The starting design was an antibody Fv that sat against dephospho-CoA kinase, the enzyme that carries out the last step of coenzyme A synthesis, with both of its chains touching the target. All the structures here were computed, and every outcome is a judgment of a modelled interface, with nothing measured in the lab.

Target sequence: MNTPVEKPWILGLTGGIGSGKSAAAQHFIDLGIHVVDADHAARWVVEPGRPALAKIAEHFGPDVLQADGTLDRAALRKLIFEVPEQRRWLEALLHPLIAEEIAHHLALAKSPYAILVSPLLIESGQYAMTQRILVIDAPQQLQIERTLQRDQTSEQQVQAILKAQSSREDRISRADDVVVNDRDLAWLHSEVERLHHFYLTLSGGQS

Starting antibody: VH: QVQLQQSGAELVRPGTSVKVSCKASGYTFTSRSIEWIKQRPGQGLEWIGVILPFNGITNYNEKFRVKATLTADKSSSTAYMQLSSLTSDDSAVYFCARRPKFYWGQGTLVTVSA VL: DIVMTQAAPSVPVTPGESVSISCRSSKSLSYSESNMNLFWFLQRPGQSPQVLIYRGTYRYSGVPDRFSGSGSGTAFTLRISRVEAEDVGVYYCMQSFEEPYTFGSGTRLEIK

Computed backbone of the complex, before any changes:
Amino acid sequence: MNTPVEKPWILGLTGGIGSGKSAAAQHFIDLGIHVVDADHAARWVVEPGRPALAKIAEHFGPDVLQADGTLDRAALRKLIFEVPEQRRWLEALLHPLIAEEIAHHLALAKSPYAILVSPLLIESGQYAMTQRILVIDAPQQLQIERTLQRDQTSEQQVQAILKAQSSREDRISRADDVVVNDRDLAWLHSEVERLHHFYLTLSGGQS
Amino acid sequence: QVQLQQSGAELVRPGTSVKVSCKASGYTFTSRSIEWIKQRPGQGLEWIGVILPFNGITNYNEKFRVKATLTADKSSSTAYMQLSSLTSDDSAVYFCARRPKFYWGQGTLVTVSA
Amino acid sequence: DIVMTQAAPSVPVTPGESVSISCRSSKSLSYSESNMNLFWFLQRPGQSPQVLIYRGTYRYSGVPDRFSGSGSGTAFTLRISRVEAEDVGVYYCMQSFEEPYTFGSGTRLEIK
């Protein structure tokens, strides 16, 4: 029996630290939408019994494994911290496997569309598998203004603020939709619900 | 780098049809919508509609719903707009654009002349 | 459909001076003040339109900081400080609040 497998329409969901991205994602889940978290996929590919874990242990030795057979992430981080060649080897192993894991879990969706949640959606290039990008944005202007007004901020803190602001602008420039999370949770939920109905029309689902 | 390369100028007679192409490169064609915009000579801009190549879903400005038909060919990464039952009012430059940043094609001049 | 009005068909300016170009919408274009669903485009003679401002106030990459967008509700302004010869062209506003997207009629910048 040959039934065509229909790929889901995929929303990319991203936002900065403290933006409310996780709360927005949870509300989409509550509306019945299948959500895949890119960070979870990265952990799944190195679970016991998975081919990548065996290759890591073969390459770095058994000391990267804990007694229960799981990856000792702290031990692995130490082994690659000052050795760029080993970091590149690990990344070359894992990146294609993570992409396959994400694609696999997105394909399991039973909802009218699916969501890929990723804090690095833009930077990683993961947005290429999506059809639309939603950014949850938080008002960072007040925090930046207060920091600059104190005039006691170190040069390093100023540079971190400027880098965070530049990254925020890049996310917004690539967004199809932006929700400014500057009110209470009920506001965020109402915006998610409005967008959910819009995404149903874009994906060909019932609204 | 994102590029939209449109087909060349068309000189056509009233009552006929024309098909304008928009070949996309520099991104995953199925991941973003293609918009179509009309500009009459020396005049403003009108949004015709949008197509998402991923699933072929379209939405049209009602003004153009009968006039224009948007399609996409995934295998060639090319979007198409067909204009039917041409009249002199259809003489314009037609642009394709990709959102969200509106990367514009170079435009295709369509001239409808008896 | 949302009507976008640019009342001035042209605006003359002396090089080095500042100019403002106005656009009005028949309906509010935002769900919040920091996210206006409005674009400003420049179309130079013989060229495709190019984005200057998106979401009402954000400059597109590579656009000089002498271009700025502002506004609220139904009234929007593009300001160009220290106008240069390369700024000649037609400026369009466009709403992206709801389909069909609609454009203003354009304002031509003319340098004296």

Residues are numbered sequentially along each chain, without an antibody numbering scheme. On the heavy-chain side, Phe54 lay against the target's Lys7, Pro8, Trp9 and Gln131, with Leu52 also on Gln131. Heavy-chain Arg32 hydrogen-bonded to the backbone of target Thr130, and heavy-chain Pro100 rested on target Arg174 and Ala175. Light-chain Asn35 and Arg55 reached the target's backbone between Ala175 and Val178, while light-chain Tyr54 and Tyr58 covered target Ile172. Each mutant was made from the best design so far, called the parent, and compared with it.

Changing heavy-chain isoleucine 57 to valine was predicted to make no real difference to binding. In CDR-H2, Ile57 had only grazed the end of the target's last helix, from Thr201 to Gly204, and valine settled against target Gly205 just beyond it. Trimming one carbon from a branched, nonpolar side chain seemed easy to accommodate at this edge, and the parent stayed.

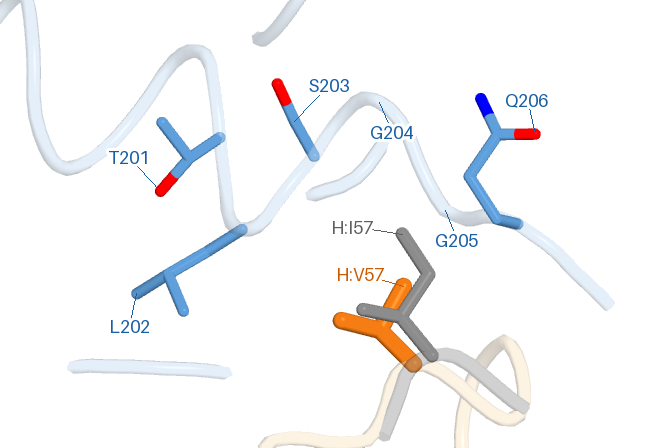
Heavy-chain isoleucine 57 to valine beside target Thr201 through Gln206, with the old side chain in gray, the new one in orange and target residues in blue. Throughout, dashed lines are the polar contacts of just the one model drawn; the text goes by what most predictions agree on, which may be fewer bonds.

With heavy-chain isoleucine 57 to lysine and light-chain asparagine 35 to leucine together, predicted engagement was badly impaired. The mutant had no reliable pose, so its new contacts could not be read. Asn35, in CDR-L1, had hydrogen-bonded to the backbone of target Val178, which a leucine side chain cannot do, while lysine brought a charge to a previously nonpolar spot. Either substitution could have been responsible.

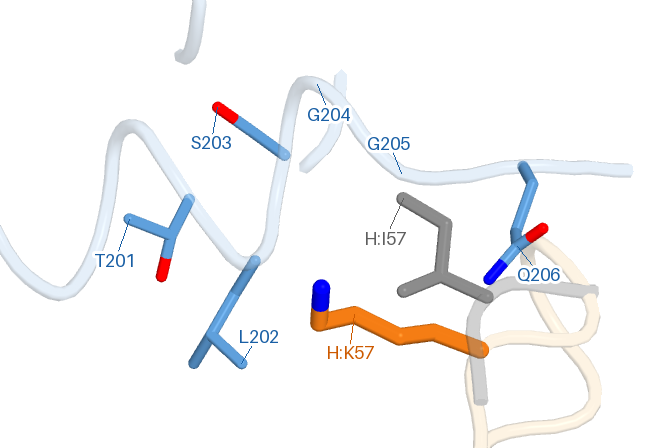
Heavy-chain isoleucine 57 to lysine, with target Thr201 through Gln206.

Carrying heavy-chain threonine 30 to asparagine, the antibody formed a weaker modelled interaction than the parent did. Thr30, in CDR-H1, had merely brushed target Gln131, and the mutant could not be placed with confidence. So faint a contact does not explain the loss.

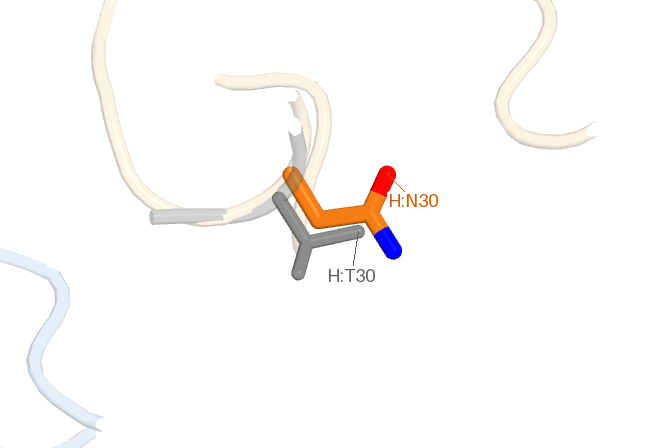
Heavy-chain threonine 30 to asparagine, with no target residue close enough to be drawn.

Substituting heavy-chain phenylalanine 54 to threonine greatly weakened the predicted interaction. The CDR-H2 ring had spread across target Lys7, Pro8, Trp9 and Gln131, and no dependable pose emerged without it. Threonine probably offered too little surface to replace that packing, and no compensating interaction.

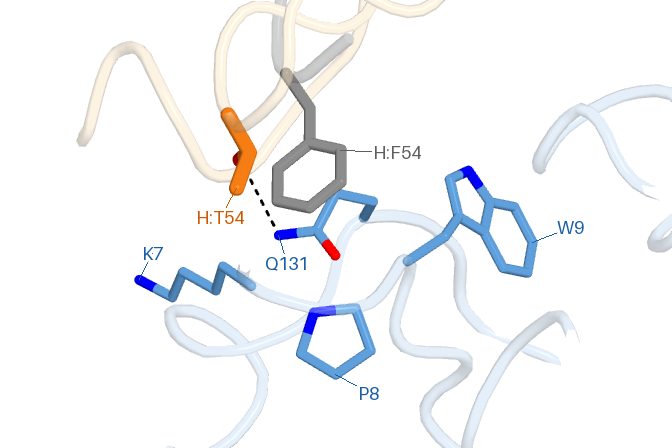
Heavy-chain phenylalanine 54 to threonine, with target Lys7, Pro8, Trp9 and Gln131.

Light-chain arginine 55 to glycine sent predicted binding far below the parent's. From CDR-L2, Arg55 had hydrogen-bonded to the backbone of target Ala175 and Asp176 and leaned on Val178. Arginine suits exposed backbone because its long side chain ends in a group that donates hydrogen bonds to carbonyl oxygens. Glycine has nothing to reach with, a plausible reason why the mutant's placement was uncertain.

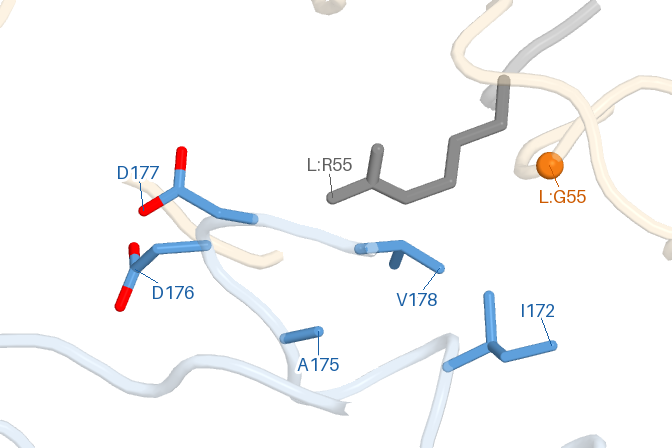
Light-chain arginine 55 to glycine, with target Ile172 and Ala175 through Val178.

Combining heavy-chain threonine 28 to asparagine with light-chain serine 32 to leucine made the antibody bind much worse in the prediction. Both sat at the fringe of the interface, Thr28 in CDR-H1 near target Ala128 and Ser32 in CDR-L1 near target Val180. Leucine might have crowded a space that suited serine, but without a trustworthy pose or separate mutants, the cause remained open.

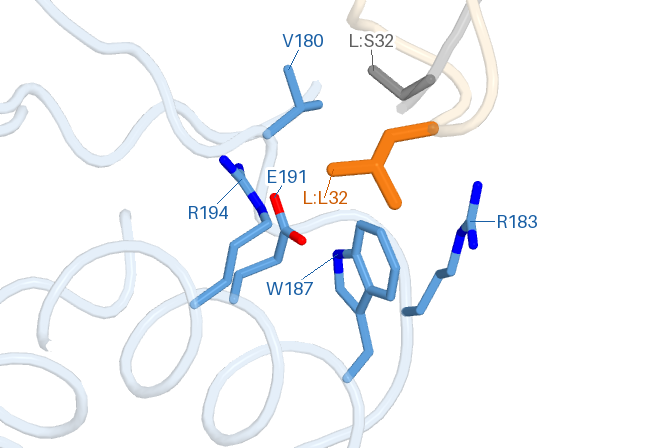
Light-chain serine 32 to leucine, laid onto the parent's pose, with target Val180, Arg183, Trp187, Glu191 and Arg194.

When the antibody took on heavy-chain arginine 99 to tyrosine, its expected engagement was severely impaired. Arg99, in CDR-H3, had sat close to target Arg132, so the substitution removed a potential repulsion, yet it left no convincing pose. The target's acidic Asp176 was also nearby. A positive charge may have been useful there on balance, or the rigid ring may have fitted poorly.

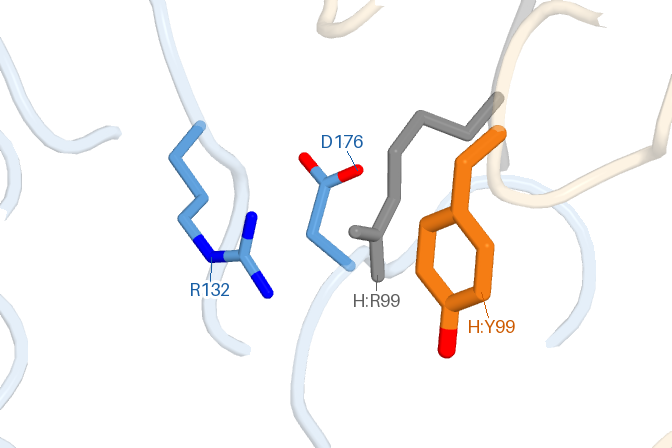
Heavy-chain arginine 99 to tyrosine, with target Arg132 and Asp176.

With light-chain arginine 55 to threonine, the computed interaction was far weaker than the parent's, and the pose was again unresolved. Threonine can donate a hydrogen bond, but it is probably too short to reach the backbone of target Ala175 and Asp176 as arginine had. Together with the glycine mutant, this suggested that the position needed length as well as polarity.

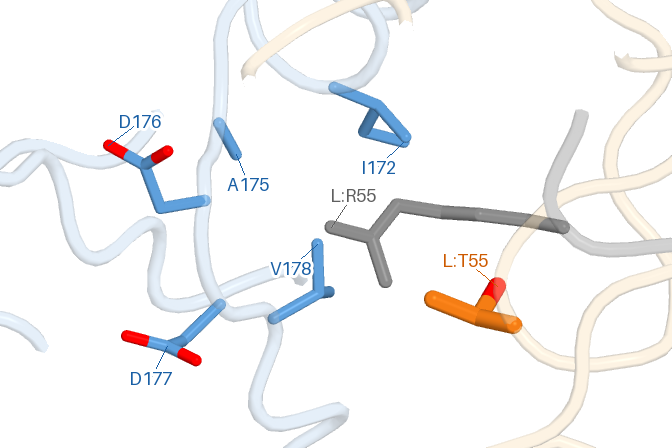
Light-chain arginine 55 to threonine, with target Ile172 and Ala175 through Val178.

Heavy-chain phenylalanine 54 to isoleucine weakened the modelled interaction, though less drastically than threonine had. This mutant also lacked a settled pose. Isoleucine kept the position hydrophobic, but its branched shape was apparently a poor replacement for a flat ring against target Lys7, Pro8, Trp9 and Gln131.

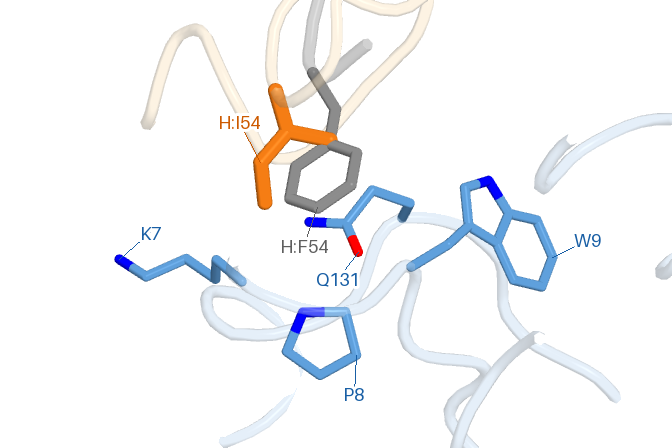
Heavy-chain phenylalanine 54 to isoleucine, with target Lys7, Pro8, Trp9 and Gln131.

Pairing heavy-chain asparagine 55 to glycine with heavy-chain lysine 101 to arginine brought predicted binding sharply down. Asn55, in CDR-H2, had hydrogen-bonded to the backbone of target Leu202, and Lys101, in CDR-H3, had rested on target Ser173. Glycine removed a hydrogen-bonding side chain and may have loosened its loop, while arginine kept the charge but enlarged the tip. No clear pose was found, and their effects could not be separated.

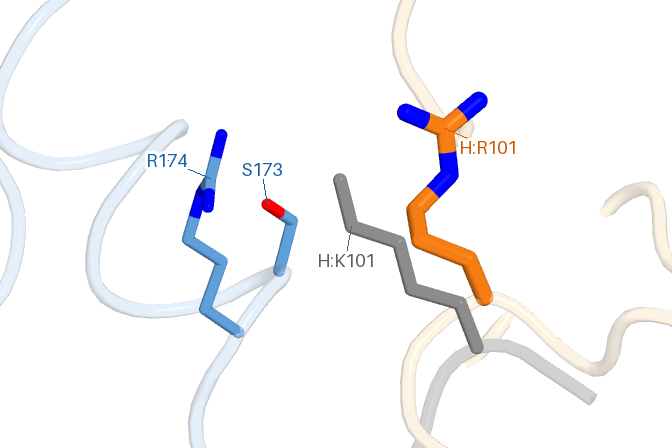
Heavy-chain lysine 101 to arginine, laid onto the parent's pose, with target Ser173 and Arg174.

Changing light-chain glutamate 99 to leucine was predicted to make the antibody bind better. Glu99, in CDR-L3, had made no consistent contact, whereas leucine packed against Phe198 on the target's last helix. A nonpolar side chain is a natural partner for that ring and avoids the cost of burying a charge, which likely explains the gain.

The rest of the interface shifted too. Heavy-chain Arg99 gained a salt bridge to target Asp176, and light-chain Phe97 took over from light-chain Tyr31 against target Arg194. Heavy-chain Phe54 lost its contact with target Trp9, and heavy-chain Asn55 its bond to target Leu202. This mutant became the parent.

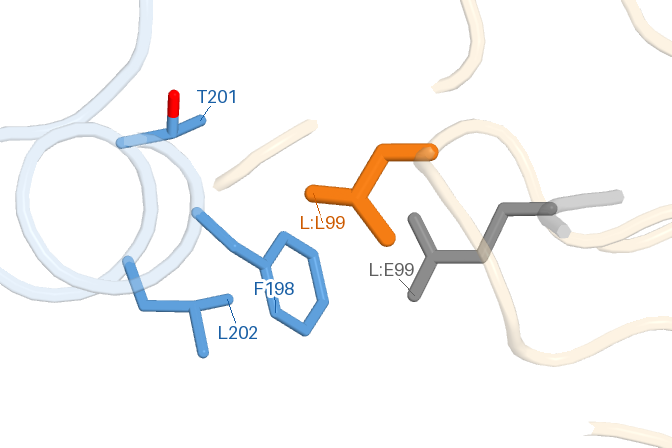
Light-chain glutamate 99 to leucine, with target Phe198, Thr201 and Leu202.

With light-chain tyrosine 60 to histidine and light-chain phenylalanine 97 to leucine, predicted engagement was enhanced. Position 60, in CDR-L2, had no lasting target contact before or after, and Leu97, in CDR-L3, only skimmed target Arg194 where the ring had packed. Farther away, heavy-chain Arg32 gained a hydrogen bond to the backbone of target Tyr127. The local contacts did not account for the improvement, and neither substitution could be credited alone. Both were carried forward in the new parent.

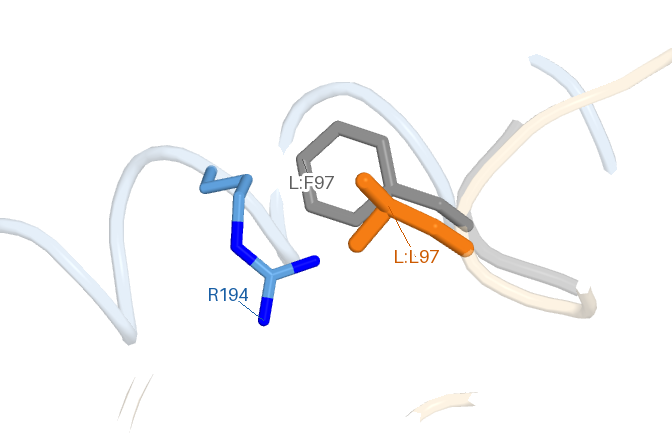
Light-chain phenylalanine 97 to leucine, with target Arg194.

Carrying heavy-chain phenylalanine 54 to aspartate, the antibody formed a modelled interaction that roughly matched the parent's. In this parent the ring packed on target Lys7 and Pro8, and aspartate replaced that with a salt bridge to Lys7. Heavy-chain Thr58 and Asn59 gained backbone hydrogen bonds to target Gln206 and Leu202, respectively, while heavy-chain Arg32 traded its bond to target Tyr127 for packing on Ile133.

Charge pairing may have supplied compensation that threonine and isoleucine could not, although those had been tried in an earlier parent. With no clear gain, phenylalanine was kept.

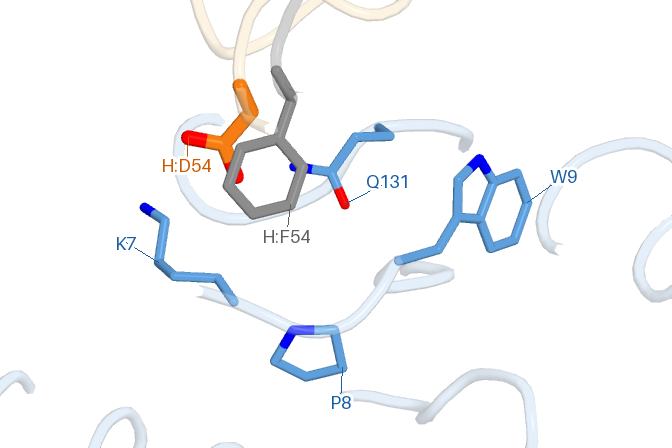
Heavy-chain phenylalanine 54 to aspartate, with target Lys7, Pro8, Trp9 and Gln131.

Substituting heavy-chain leucine 52 to phenylalanine strengthened the predicted interaction. Leu52, in CDR-H2, had by now been touching target Trp9 and Gln131, and the larger ring kept those contacts while extending to target Leu202. Heavy-chain Phe54 also regained target Trp9, and heavy-chain Ser31 came to rest on target Ala128. The ring appeared to fill a largely hydrophobic space more completely, and this mutant became the parent.

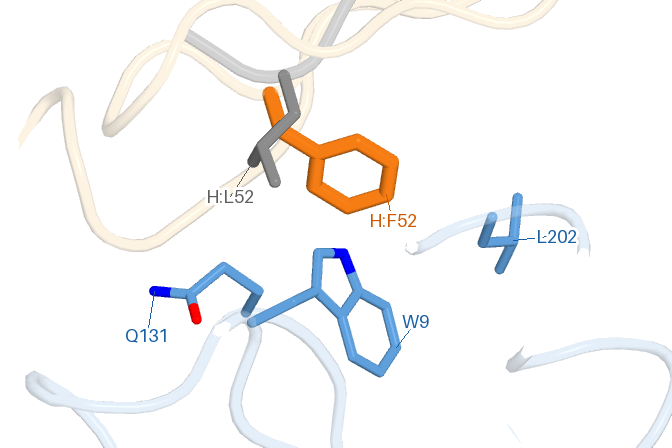
Heavy-chain leucine 52 to phenylalanine, with target Trp9, Gln131 and Leu202.

Heavy-chain phenylalanine 52 to alanine took predicted binding down from the parent's level. Alanine gave up the packing on target Gln131 and Leu202 and scarcely reached Trp9, and neighbouring heavy-chain Phe54 lost target Pro8 and Trp9. Alongside the leucine result, this suggested that bulk at position 52 both filled the space and supported the adjacent ring. Phenylalanine stayed.

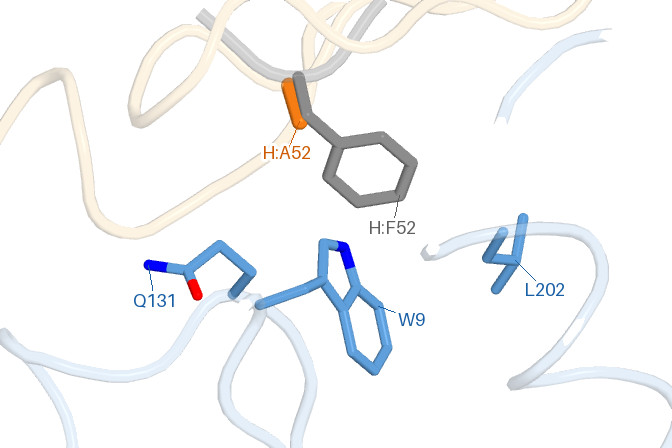
Heavy-chain phenylalanine 52 to alanine, with target Trp9, Gln131 and Leu202.

The best design overall combined heavy-chain leucine 52 to phenylalanine with light-chain tyrosine 60 to histidine, phenylalanine 97 to leucine and glutamate 99 to leucine. Its interface was confidently modelled, and it was predicted to bind far better than the starting antibody.

Final antibody: VH: QVQLQQSGAELVRPGTSVKVSCKASGYTFTSRSIEWIKQRPGQGLEWIGVIFPFNGITNYNEKFRVKATLTADKSSSTAYMQLSSLTSDDSAVYFCARRPKFYWGQGTLVTVSA VL: DIVMTQAAPSVPVTPGESVSISCRSSKSLSYSESNMNLFWFLQRPGQSPQVLIYRGTYRHSGVPDRFSGSGSGTAFTLRISRVEAEDVGVYYCMQSLELPYTFGSGTRLEIK

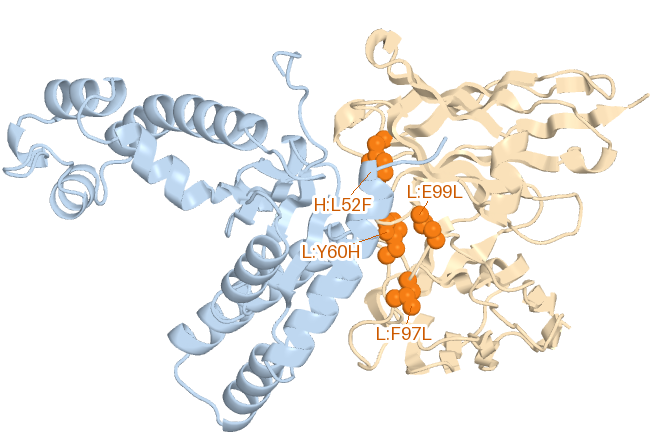
The whole final complex, with the target in pale blue, the antibody in pale orange and side chains that differ from the start as orange spheres.

Against this target, the predictions favored nonpolar packing around Trp9 and the last helix: a large ring at heavy-chain 52 for target Trp9, Gln131 and Leu202, and leucine at light-chain 99 for target Phe198. At heavy-chain 54 they favored phenylalanine, with aspartate a comparable option through its pairing with target Lys7. They also favored keeping arginine at light-chain 55 to reach the backbone around target Asp176, and at heavy-chain 99 to pair with that residue's charge. Backbone hydrogen bonds from heavy-chain Arg32 and light-chain Asn35, and light-chain Tyr54 and Tyr58 over target Ile172, were present in both the starting and final designs, though none was tested alone.

The substitutions to avoid, by these predictions, were short side chains at light-chain 55 or heavy-chain 52, threonine or isoleucine at heavy-chain 54, and tyrosine at heavy-chain 99. Even lightly touching positions called for care, since valine was tolerated at heavy-chain 57 but asparagine at heavy-chain 30 lowered predicted binding.